Researcher: Which surface of the target, a DUF4180 domain-containing protein from Hyphomicrobiales, does this antibody Fv cover? Numbering runs sequentially along each chain.

Target: MPDLVFDPDGPIIARDGDVNDFISAGWDAGADRLVIPVSRLAPEFFKLSTGLAGAVLQKCTNYNFRVAIVGDIAVHTDKSGPLRDFVYESNKRGDVRFVASMGEL

Starting Fv: VH: EVQLVESGGGLVQPGGSLRLSCAASGFSLDDYAVHWVRQAPGKGLEWVGAILADIGLANYADSVKGRFTISADTSKNTAYLQMNSLRAEDTAVYYCARVSEGIFIRGFAYWGQGTLVTVSS VL: DIQMTQSPSSLSASVGDRVTITCRASQVIDSFLAWYQQKPGKAPKLLIYAASSLQSGVPSRFSGSGSGTDFTLTISSLQPEDFATYYCQQNYSTLPTFGQGTKVEIK

Folding the sequences together gives this model.
């Protein structure tokens, strides 16, 4: 089951259309899971009310890509109960994994 | 109300071509992929392929790669399945489908009524 | 490709019976499994997603269980409207695949 691991340095996903390059790369590589460093996500992704996380992750889901978000997100989860709940449920189901490091995958 | 309506099925000879349409309403093809699923008479369901029109990418099952092409016209909110080099085993009811709302849901909650393609001499 | 094998291929049951259908994946797919109901001449209807989550509008007599490779759809008390063919589907890989189907007939 091939992962495509994205470089921490590169364009940021700040709008739902920005995920298209990630999806295209995954498709070209024949990957089943996109591994996206937190540094590639705008802070708005972690504000659930913006709808950015929902839009981005739904696009990935539409092509059956699994997603792993890798990096420290405590700055976001410390100040948002709904985000903590979303991350917990996401990790429990496995569809989208939030992990602090690659070794946790 | 989310709806999907297939059209364009019919009788075609082996080696022939046919184009199916999937007209969508109640959502934008910019936001959701359209999936094609077929079912041969008396047989099970087979995923054929999908398109995400916003990014212009399609994916295909091995059984149809190189013969079928999925496209979309976002101004008409319609996806297309172009079937070339048709074989008897392509005889099926062809459905288009969309996933449910929500990122934890990968199931196809929305389906069209299907359109029958018969490949026969 | 991930092969999905359903068992049994068909069964006969009476109204009120508990019906169990199994689905086995050729590799670990975690909980990336859906169940569909299909009646003759109709499109499939989604019943269960993520192995055990009930789709909106589906009666609570339907339930799903399992993870990894072995999955079960249960109808706790079969109703006349439940005779149909049932399919499992993995959506773990970028090439989703369906089981061959299980036909449930009312005695």
């Amino acid at each position: 089951m091939p992962d495509l691991v994205f470089d921490p340095d590169g364009p940021i996903i700040a709008r739902d259309g920005d995920v298209n390059d990630f999806i295209s790369a995954g498709w070209d590589a024949g990957a089943d899971r996109l591994v996206i460093p937190v540094s590639r996500l705008a802070p708005e992704f972690f504000k659930l009310s913006t709808g950015l996380a929902g839009a981005v992750l739904q696009k990935c889901t539409n092509y059956n890509f699994r997603v792993a978000i890798v990096g420290d997100i405590a700055v976001h989860t410390d100040k948002s109960g709904p985000l903590r709940d979303f991350v917990y449920e996401s990790n429990k189901r496995g569809d989208v994994r939030f992990v602090a490091s690659m070794g946790e995958l | 109300e989310v709806q999907l309506v297939e059209s364009g099925g019919g009788l075609v000879q082996p080696g022939g071509s046919l184009r199916l349409s999937c007209a969508a309403s109640g959502f934008s093809l910019d936001d959701y992929a359209v999936h094609w699923v077929r079912q041969a008479p008396g047989k099970g369901l087979e995923w054929v392929g999908a398109i995400l029109a916003d990014i212009g990418l399609a994916n295909y099952a091995d059984s149809v790669k190189g013969r079928f092409t999925i496209s979309a016209d976002t101004s008409k909110n319609t996806a297309y399945l172009q079937m070339n080099s048709l074989r008897a085993e392509d005889t099926a009811v062809y459905y288009c489908a969309r996933v449910s709302e929500g990122i934890f849901i990968r199931g196809f909650a929305y389906w069209g009524q299907g359109t029958l393609v018969t490949v026969s001499s | 490709d991930i092969q999905m094998t359903q068992s049994p291929s068909s069964l006969s049951a009476s109204v009120g019976d508990r019906v169990t259908i199994t689905c086995r994946a050729s590799q670990v797919i975690d909980s990336f499994l859906a169940w569909y109901q299909q009646k003759p001449g109709k499109a499939p209807k989604l019943l269960i997603y993520a192995a055990s989550s009930l789709q909106s509008g589906v009666p609570s007599r339907f339930s799903g269980s399992g993870s990894g490779t072995d999955f079960t759809l249960t109808i706790s008390s079969l109703q006349p409207e439940d005779f149909a063919t049932y399919y499992c589907q993995q959506n773990y890989s970028t090439l989703p695949t369906f089981g061959q189907g299980t036909k449930v007939e009312i005695k």

Modeller: It covers helical stretches carrying the target's Trp27, Gln58 to Tyr63 and Arg93, along with nearby Asn64, Phe65, Arg66 and Asp95. All structures and binding effects here are computed predictions, not measurements. Each candidate is compared with the reference, the best design so far.

Researcher: Take heavy p.Leu57Trp with heavy p.Arg106Leu. Leu57 lies against the target's Ser24 and Trp27, while Arg106 touches Thr61 and Asn64 and hydrogen-bonds to the backbone of Asn64 and Phe65.

Modeller: The pair ranks worse, and the complex cannot be placed reliably. Leucine cannot make arginine's side-chain hydrogen bonds and tryptophan may be too bulky, but either could be responsible.

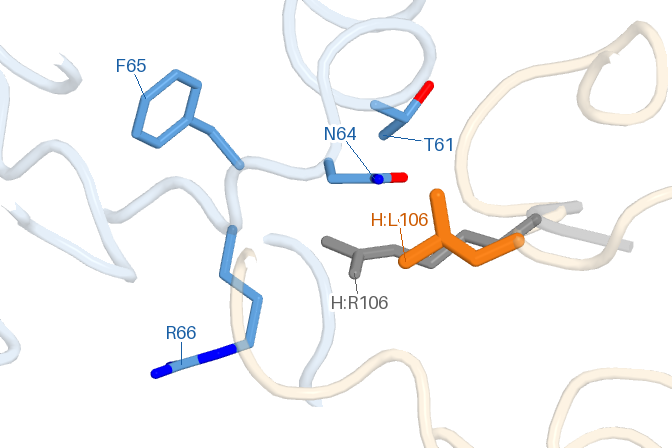
Heavy p.Arg106Leu is shown near Thr61, Asn64 and Phe65, with the old side chain gray, the new one orange and target residues blue. Throughout, dashed lines are the polar contacts of just the one model drawn; only those that persist from model to model count as bonds in the text.

Researcher: What about heavy p.Leu52Val? That CDR-H2 leucine rests on the target's Tyr63.

Modeller: It underperforms in silico, with an uncertain binding geometry. Perhaps valine is too short to reach the ring.

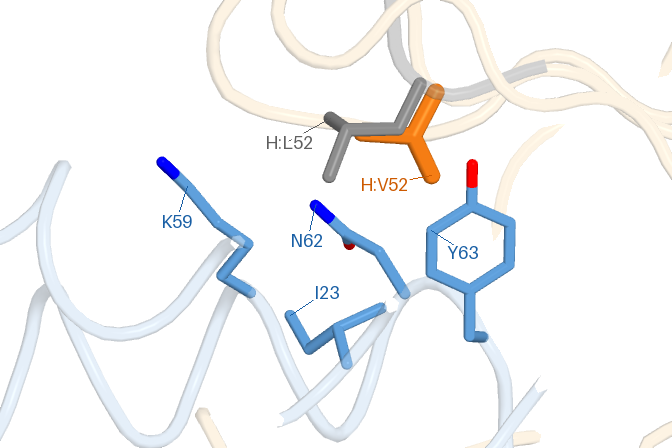
Heavy p.Leu52Val is shown with the target's Ile23 and Tyr63.

Researcher: And heavy p.Ile103His with light p.Phe32His? Ile103 sits against the target's Leu57, Gln58 and Phe86, and Phe32 against Arg66 and Asp95.

Modeller: Together they are expected to hurt. No dependable arrangement emerges. A polar ring may suit the largely hydrophobic Leu57 and Phe86 patch poorly, though neither histidine is isolated.

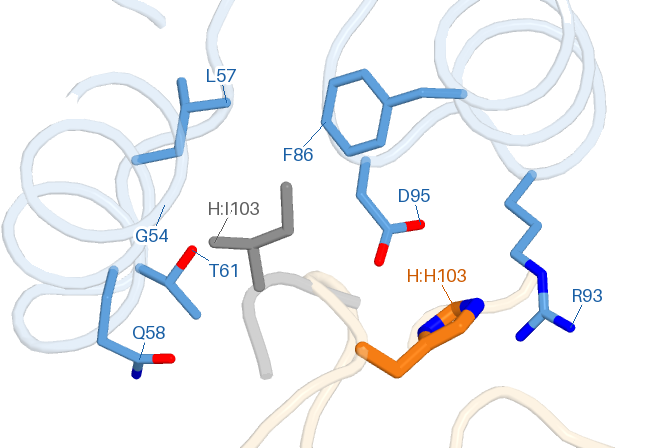
Heavy p.Ile103His, laid onto the earlier design's pose, is shown near the target's Leu57, Gln58 and Phe86.

Researcher: How does light p.Phe32Trp fare alone, at that same CDR-L1 contact with Arg66 and Asp95?

Modeller: It is inferior by the score, and its placement is unresolved. A larger ring may fit badly beside those charged residues.

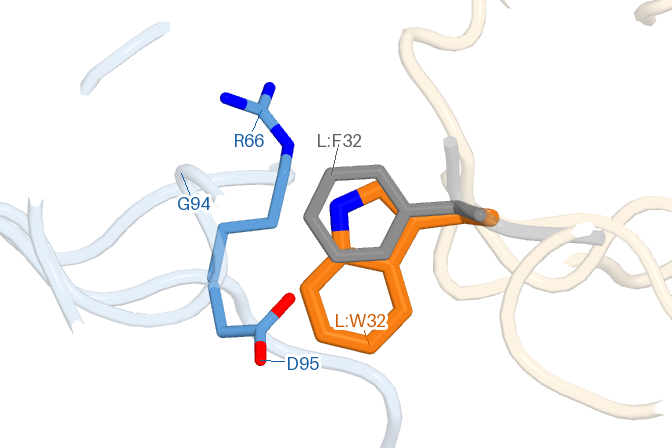
Light p.Phe32Trp is shown with the target's Arg66 and Asp95.

Researcher: Heavy p.Ala58Phe changes a CDR-H2 residue that only grazes the target's Trp27. What happens?

Modeller: This substitution is predicted to diminish binding. There is no trustworthy model of its contacts, so crowding of the loop is only a guess.

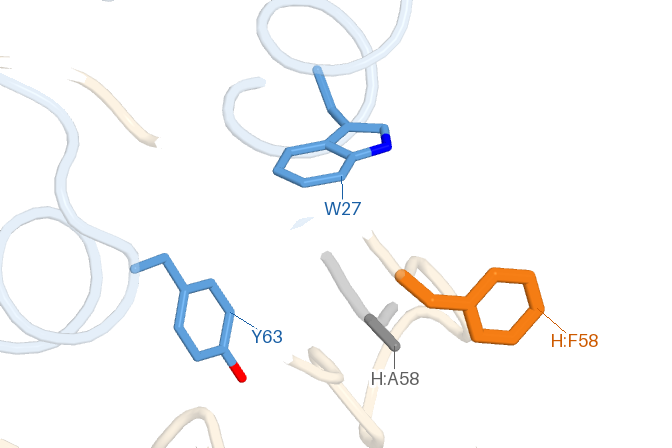
Heavy p.Ala58Phe is shown with the target's Trp27 and Tyr63.

Researcher: Consider heavy p.Ile103Glu with heavy p.Arg106Tyr, both in CDR-H3. The old residues meet the target's Leu57, Gln58 and Phe86, and its Thr61, Asn64 and Phe65, respectively.

Modeller: The candidate ranks about level, so the starting design remains the reference. Glu103 forms a salt bridge with the target's Arg93, which Tyr106 just brushes. Heavy Ile105 gains Thr61, while heavy Phe104 loses Ser90. The new charge pair may offset the contacts given up.

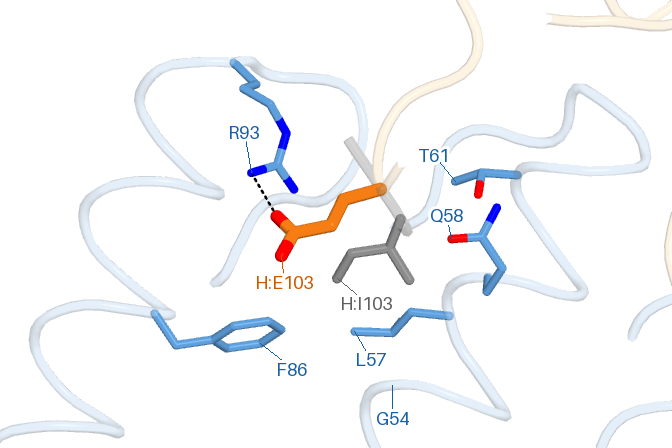
Heavy p.Ile103Glu is shown with the target's Leu57, Phe86 and Arg93.

Researcher: What of heavy p.Ile51Leu with heavy p.Phe104Tyr? Ile51 has no persistent contact with the target, and Phe104 leans on Ser90 and Arg93.

Modeller: They rank worse, with no reliable docking. The added hydroxyl might be hard to accommodate, or Leu51 might disturb CDR-H2; the effects cannot be separated.

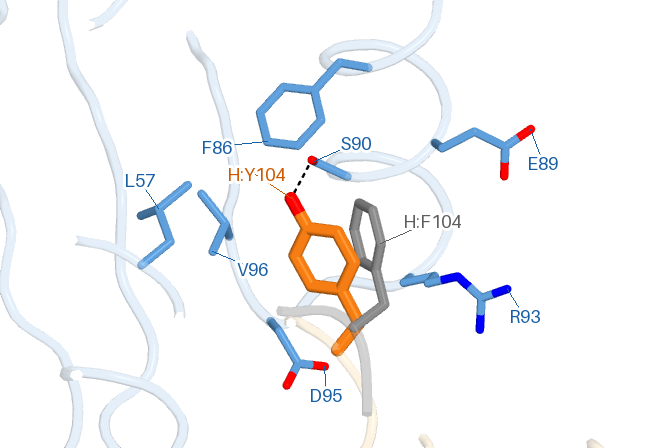
Heavy p.Phe104Tyr is shown with the target's Phe86, Ser90 and Arg93.

Researcher: And light p.Leu95Arg? This CDR-L3 leucine makes no lasting contact with the target.

Modeller: It outperforms the starting design in silico and becomes the reference. The arginine makes no lasting contact either, so contacts do not explain the gain. An indirect effect on loop shape or charge is possible.

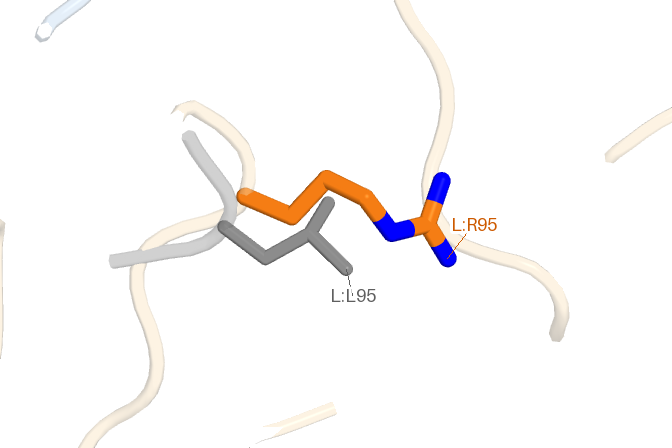
Light p.Leu95Arg is shown with no target residue close enough to draw.

Researcher: How about heavy p.Phe104Val with light p.Thr94Arg? Phe104 now touches the target's Phe86, Ser90, Arg93 and Asp95. Thr94 touches Phe65, and its backbone hydrogen-bonds to Asp32.

Modeller: The combination is predicted to boost binding, and both substitutions carry forward. Arg94 keeps the threonine's contacts, reaches Trp27 and Asn64, and hydrogen-bonds to the backbone of Ala31. Val104 retains only Arg93, but heavy Ile105 gains Thr61 and Asp95, including a backbone hydrogen bond to the latter. Heavy Arg106 lets go of Asn64 and Phe65. Arginine's reach and a resettled CDR-H3 could each contribute.

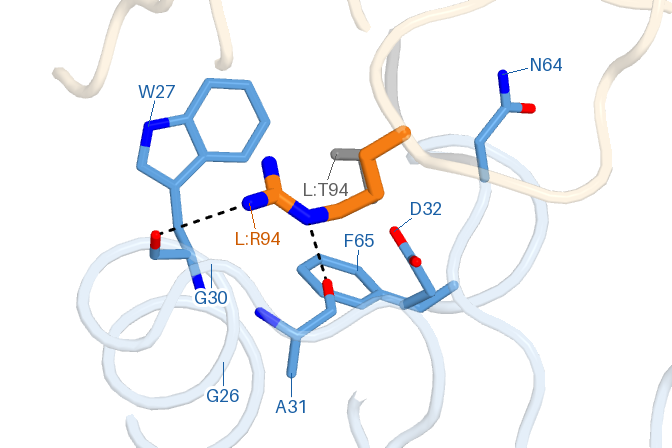
Light p.Thr94Arg is shown with the target's Trp27, Ala31, Asp32, Asn64 and Phe65.

Researcher: What does light p.Phe32Asp do? The phenylalanine still lies against the target's Arg66 and Asp95.

Modeller: It is superior by the score and joins the reference. The aspartate forms a salt bridge with Arg66, which probably outweighs the like charge of nearby Asp95. Heavy Gly102 and Arg106 gain hydrogen bonds to Gln58 and Thr61, and heavy Ile105 reaches Asn64. Meanwhile heavy Leu57 leaves Ser24, light Tyr92 stops resting on Arg66, and light Arg94 loses its bond to the target's Asp32.

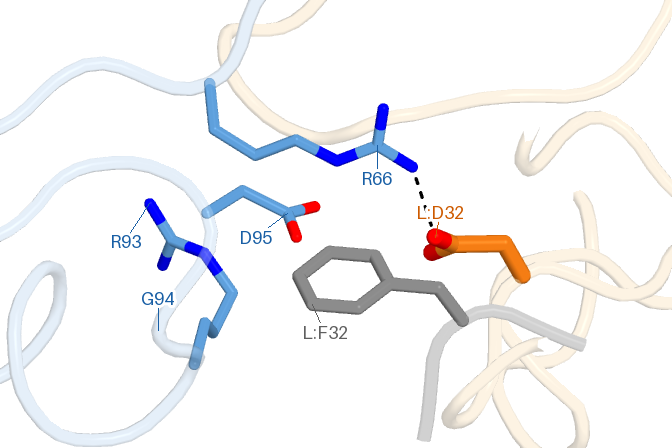
Light p.Phe32Asp is shown with the target's Arg66 and Asp95.

Researcher: And heavy p.Leu57Ile, where leucine now touches just the target's Trp27?

Modeller: That ranks far worse. Isoleucine still meets Trp27, while heavy Arg106 loses its hydrogen bond to Thr61. These small changes do not readily explain so large a drop.

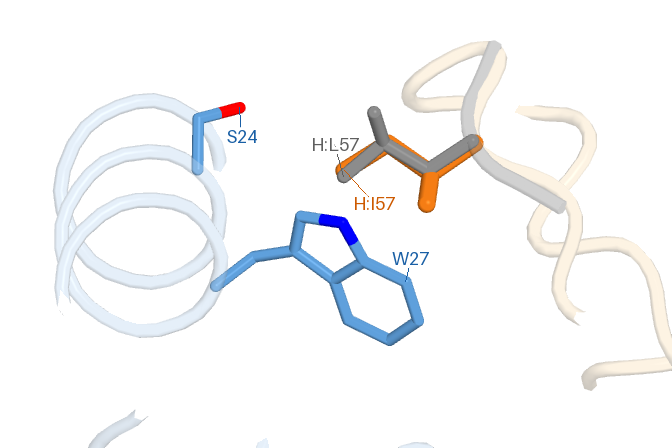
Heavy p.Leu57Ile is shown with the target's Ser24 and Trp27.

Researcher: Suppose heavy p.Leu57Tyr, at that Trp27 contact, comes with light p.Ser93Ala. The serine's backbone hydrogen-bonds to the target's Asn64.

Modeller: The candidate underperforms badly in silico. Yet Tyr57 touches Ser24 and Trp27 and hydrogen-bonds to Asp28, Ala93 keeps the backbone bond, and light Tyr92 settles against Arg66 again. The added contacts leave the result unexplained, and neither substitution can be singled out.

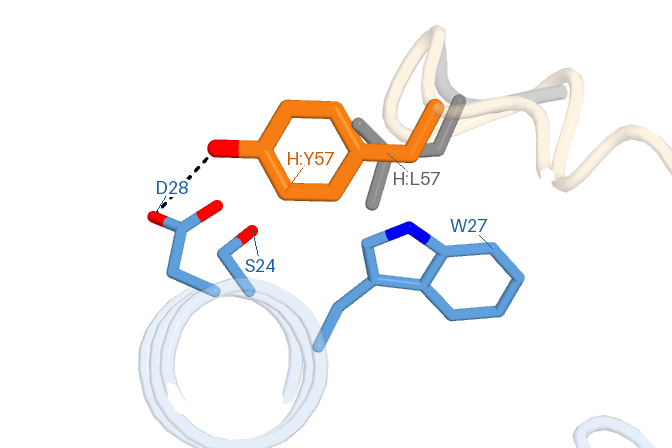
Heavy p.Leu57Tyr is shown with the target's Ser24, Trp27 and Asp28.

Researcher: What about heavy p.Ile55Pro with heavy p.Asn59Ser? Ile55 covers the target's Asn20, Ile23 and Tyr63, and Asn59 meets Trp27.

Modeller: These are expected to hurt. Pro55 keeps Asn20 and Ile23 but loses Tyr63, and Ser59 still meets Trp27. Heavy Asp54 gains backbone hydrogen bonds to Lys59 and Tyr63, which may not repay the reduced hydrophobic cover or proline's constraint on the loop. The serine could also contribute.

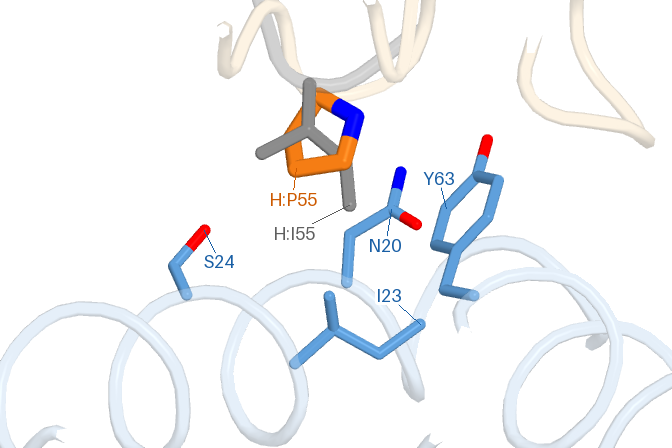
Heavy p.Ile55Pro is shown with the target's Asn20, Ile23 and Tyr63.

Researcher: Take heavy p.Ala33Trp with heavy p.Val99His. Ala33, in CDR-H1, abuts the target's Tyr63, and Val99, in CDR-H3, skims Asn62.

Modeller: They are far inferior by the score, and no credible complex results. Both put rings where small side chains sit close to the target, so crowding by either is plausible.

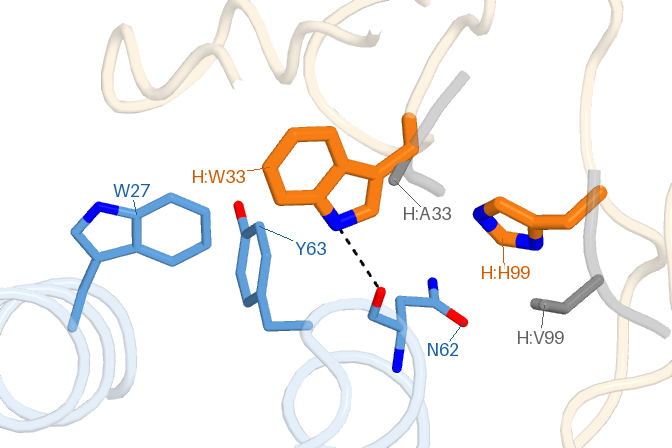
Heavy p.Ala33Trp and p.Val99His are shown with the target's Trp27, Asn62 and Tyr63.

Researcher: And heavy p.Asp30Gln with light p.Tyr92Trp? Asp30 makes backbone hydrogen bonds with the target's Lys59 and Tyr63, as Tyr92 does with Arg66.

Modeller: Binding is predicted to diminish sharply. Gln30 keeps Tyr63 but loses Lys59. Trp92 keeps its bond and adds Met1, while heavy Gly102 gains a backbone bond to Thr61. Removing a negative charge near Lys59 may be costly, though the tryptophan could matter too.

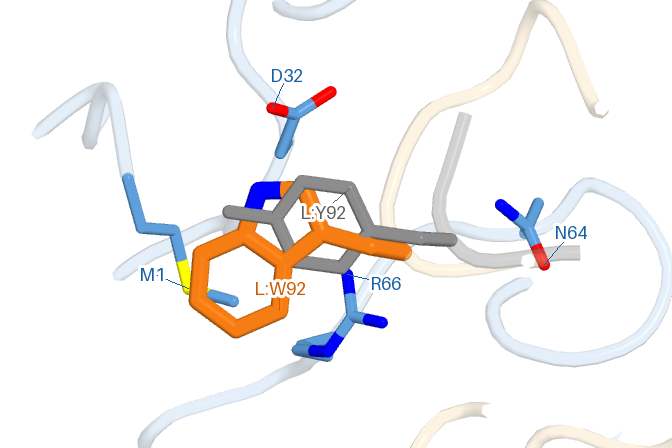
Light p.Tyr92Trp is shown with the target's Met1, Asn64 and Arg66.

Researcher: How does heavy p.Val104Ala compare? The valine rests against the target's Arg93.

Modeller: It ranks much worse. Alanine trades Arg93 for Asp95 and a backbone bond to Thr61. Heavy Arg106 gains Asn64 and light Tyr92 leans on Arg66, but heavy Ile105 loses Thr61, Asn64 and Arg66. Position 104 may need enough bulk to hold its neighbour in place.

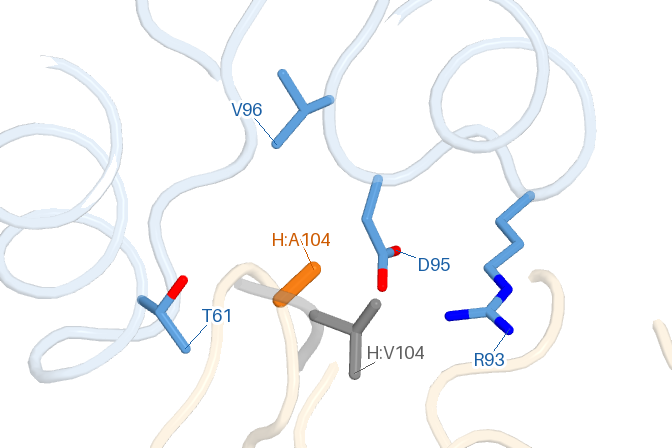
Heavy p.Val104Ala is shown with the target's Thr61, Arg93 and Asp95.

Researcher: What about heavy p.Leu52Tyr with heavy p.Leu57Val? Leu52 now touches the target's Trp27 and Tyr63, and Leu57 touches Trp27.

Modeller: The pair is expected to help and becomes the reference. Both new residues keep the same partners, while light Ser93 loses its backbone bond to Asn64. Tyrosine may fit the two aromatic rings better, with a smaller valine leaving it room, but neither is isolated.

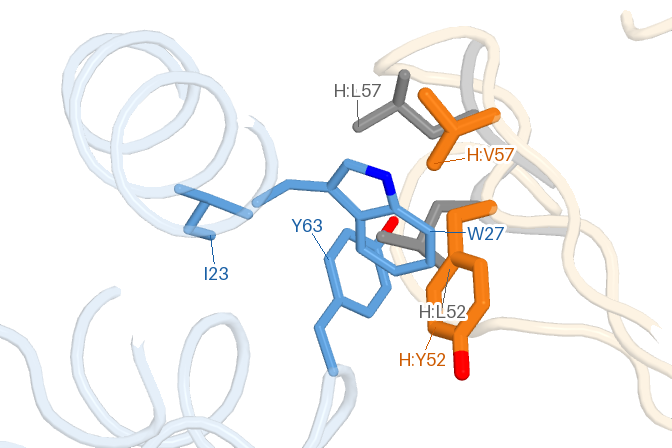
Heavy p.Leu52Tyr and p.Leu57Val are shown with the target's Ile23, Trp27 and Tyr63.

Researcher: Which design is best overall?

Modeller: That one, which ranks far better than the start and has a confidently predicted interface. It carries heavy p.Leu52Tyr, p.Leu57Val and p.Phe104Val, and light p.Phe32Asp, p.Thr94Arg and p.Leu95Arg.

Final Fv: VH: EVQLVESGGGLVQPGGSLRLSCAASGFSLDDYAVHWVRQAPGKGLEWVGAIYADIGVANYADSVKGRFTISADTSKNTAYLQMNSLRAEDTAVYYCARVSEGIVIRGFAYWGQGTLVTVSS VL: DIQMTQSPSSLSASVGDRVTITCRASQVIDSDLAWYQQKPGKAPKLLIYAASSLQSGVPSRFSGSGSGTDFTLTISSLQPEDFATYYCQQNYSRRPTFGQGTKVEIK

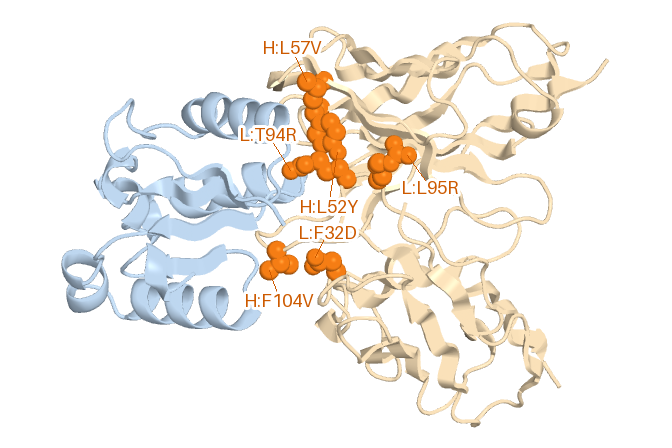
The whole final complex is shown with the target pale blue, the binder pale orange and side chains differing from the start as orange spheres.

Researcher: So what does this target want from a binder?

Modeller: The predictions favor close hydrophobic cover of its Ile23, Trp27 and Tyr63, supplied by heavy Ala33, Ile55 and the Tyr52 and Val57 pair. In CDR-H3, heavy Ile103 covers the target's Leu57 and Phe86, and a medium-sized Val104 sits beside Ile105, which spans Thr61 to Asp95. Heavy Arg106 hydrogen-bonds to Thr61 and Asn62, although the Glu103 and Tyr106 pair ranks level in the starting design.

They also favor acidic partners for the target's basic residues: light Asp32 for Arg66, with heavy Asp54 retained opposite Lys59. Light Arg94, introduced alongside heavy Val104, reaches Trp27 and the Ala31 backbone, and light Arg95 is favored without a direct contact.

They disfavor tryptophan at light 32 and, in the heavy chain, valine at 52, isoleucine at 57, phenylalanine at 58, alanine at 104, and rings placed together at 33 and 99. Extra contacts alone are a poor guide to predicted binding.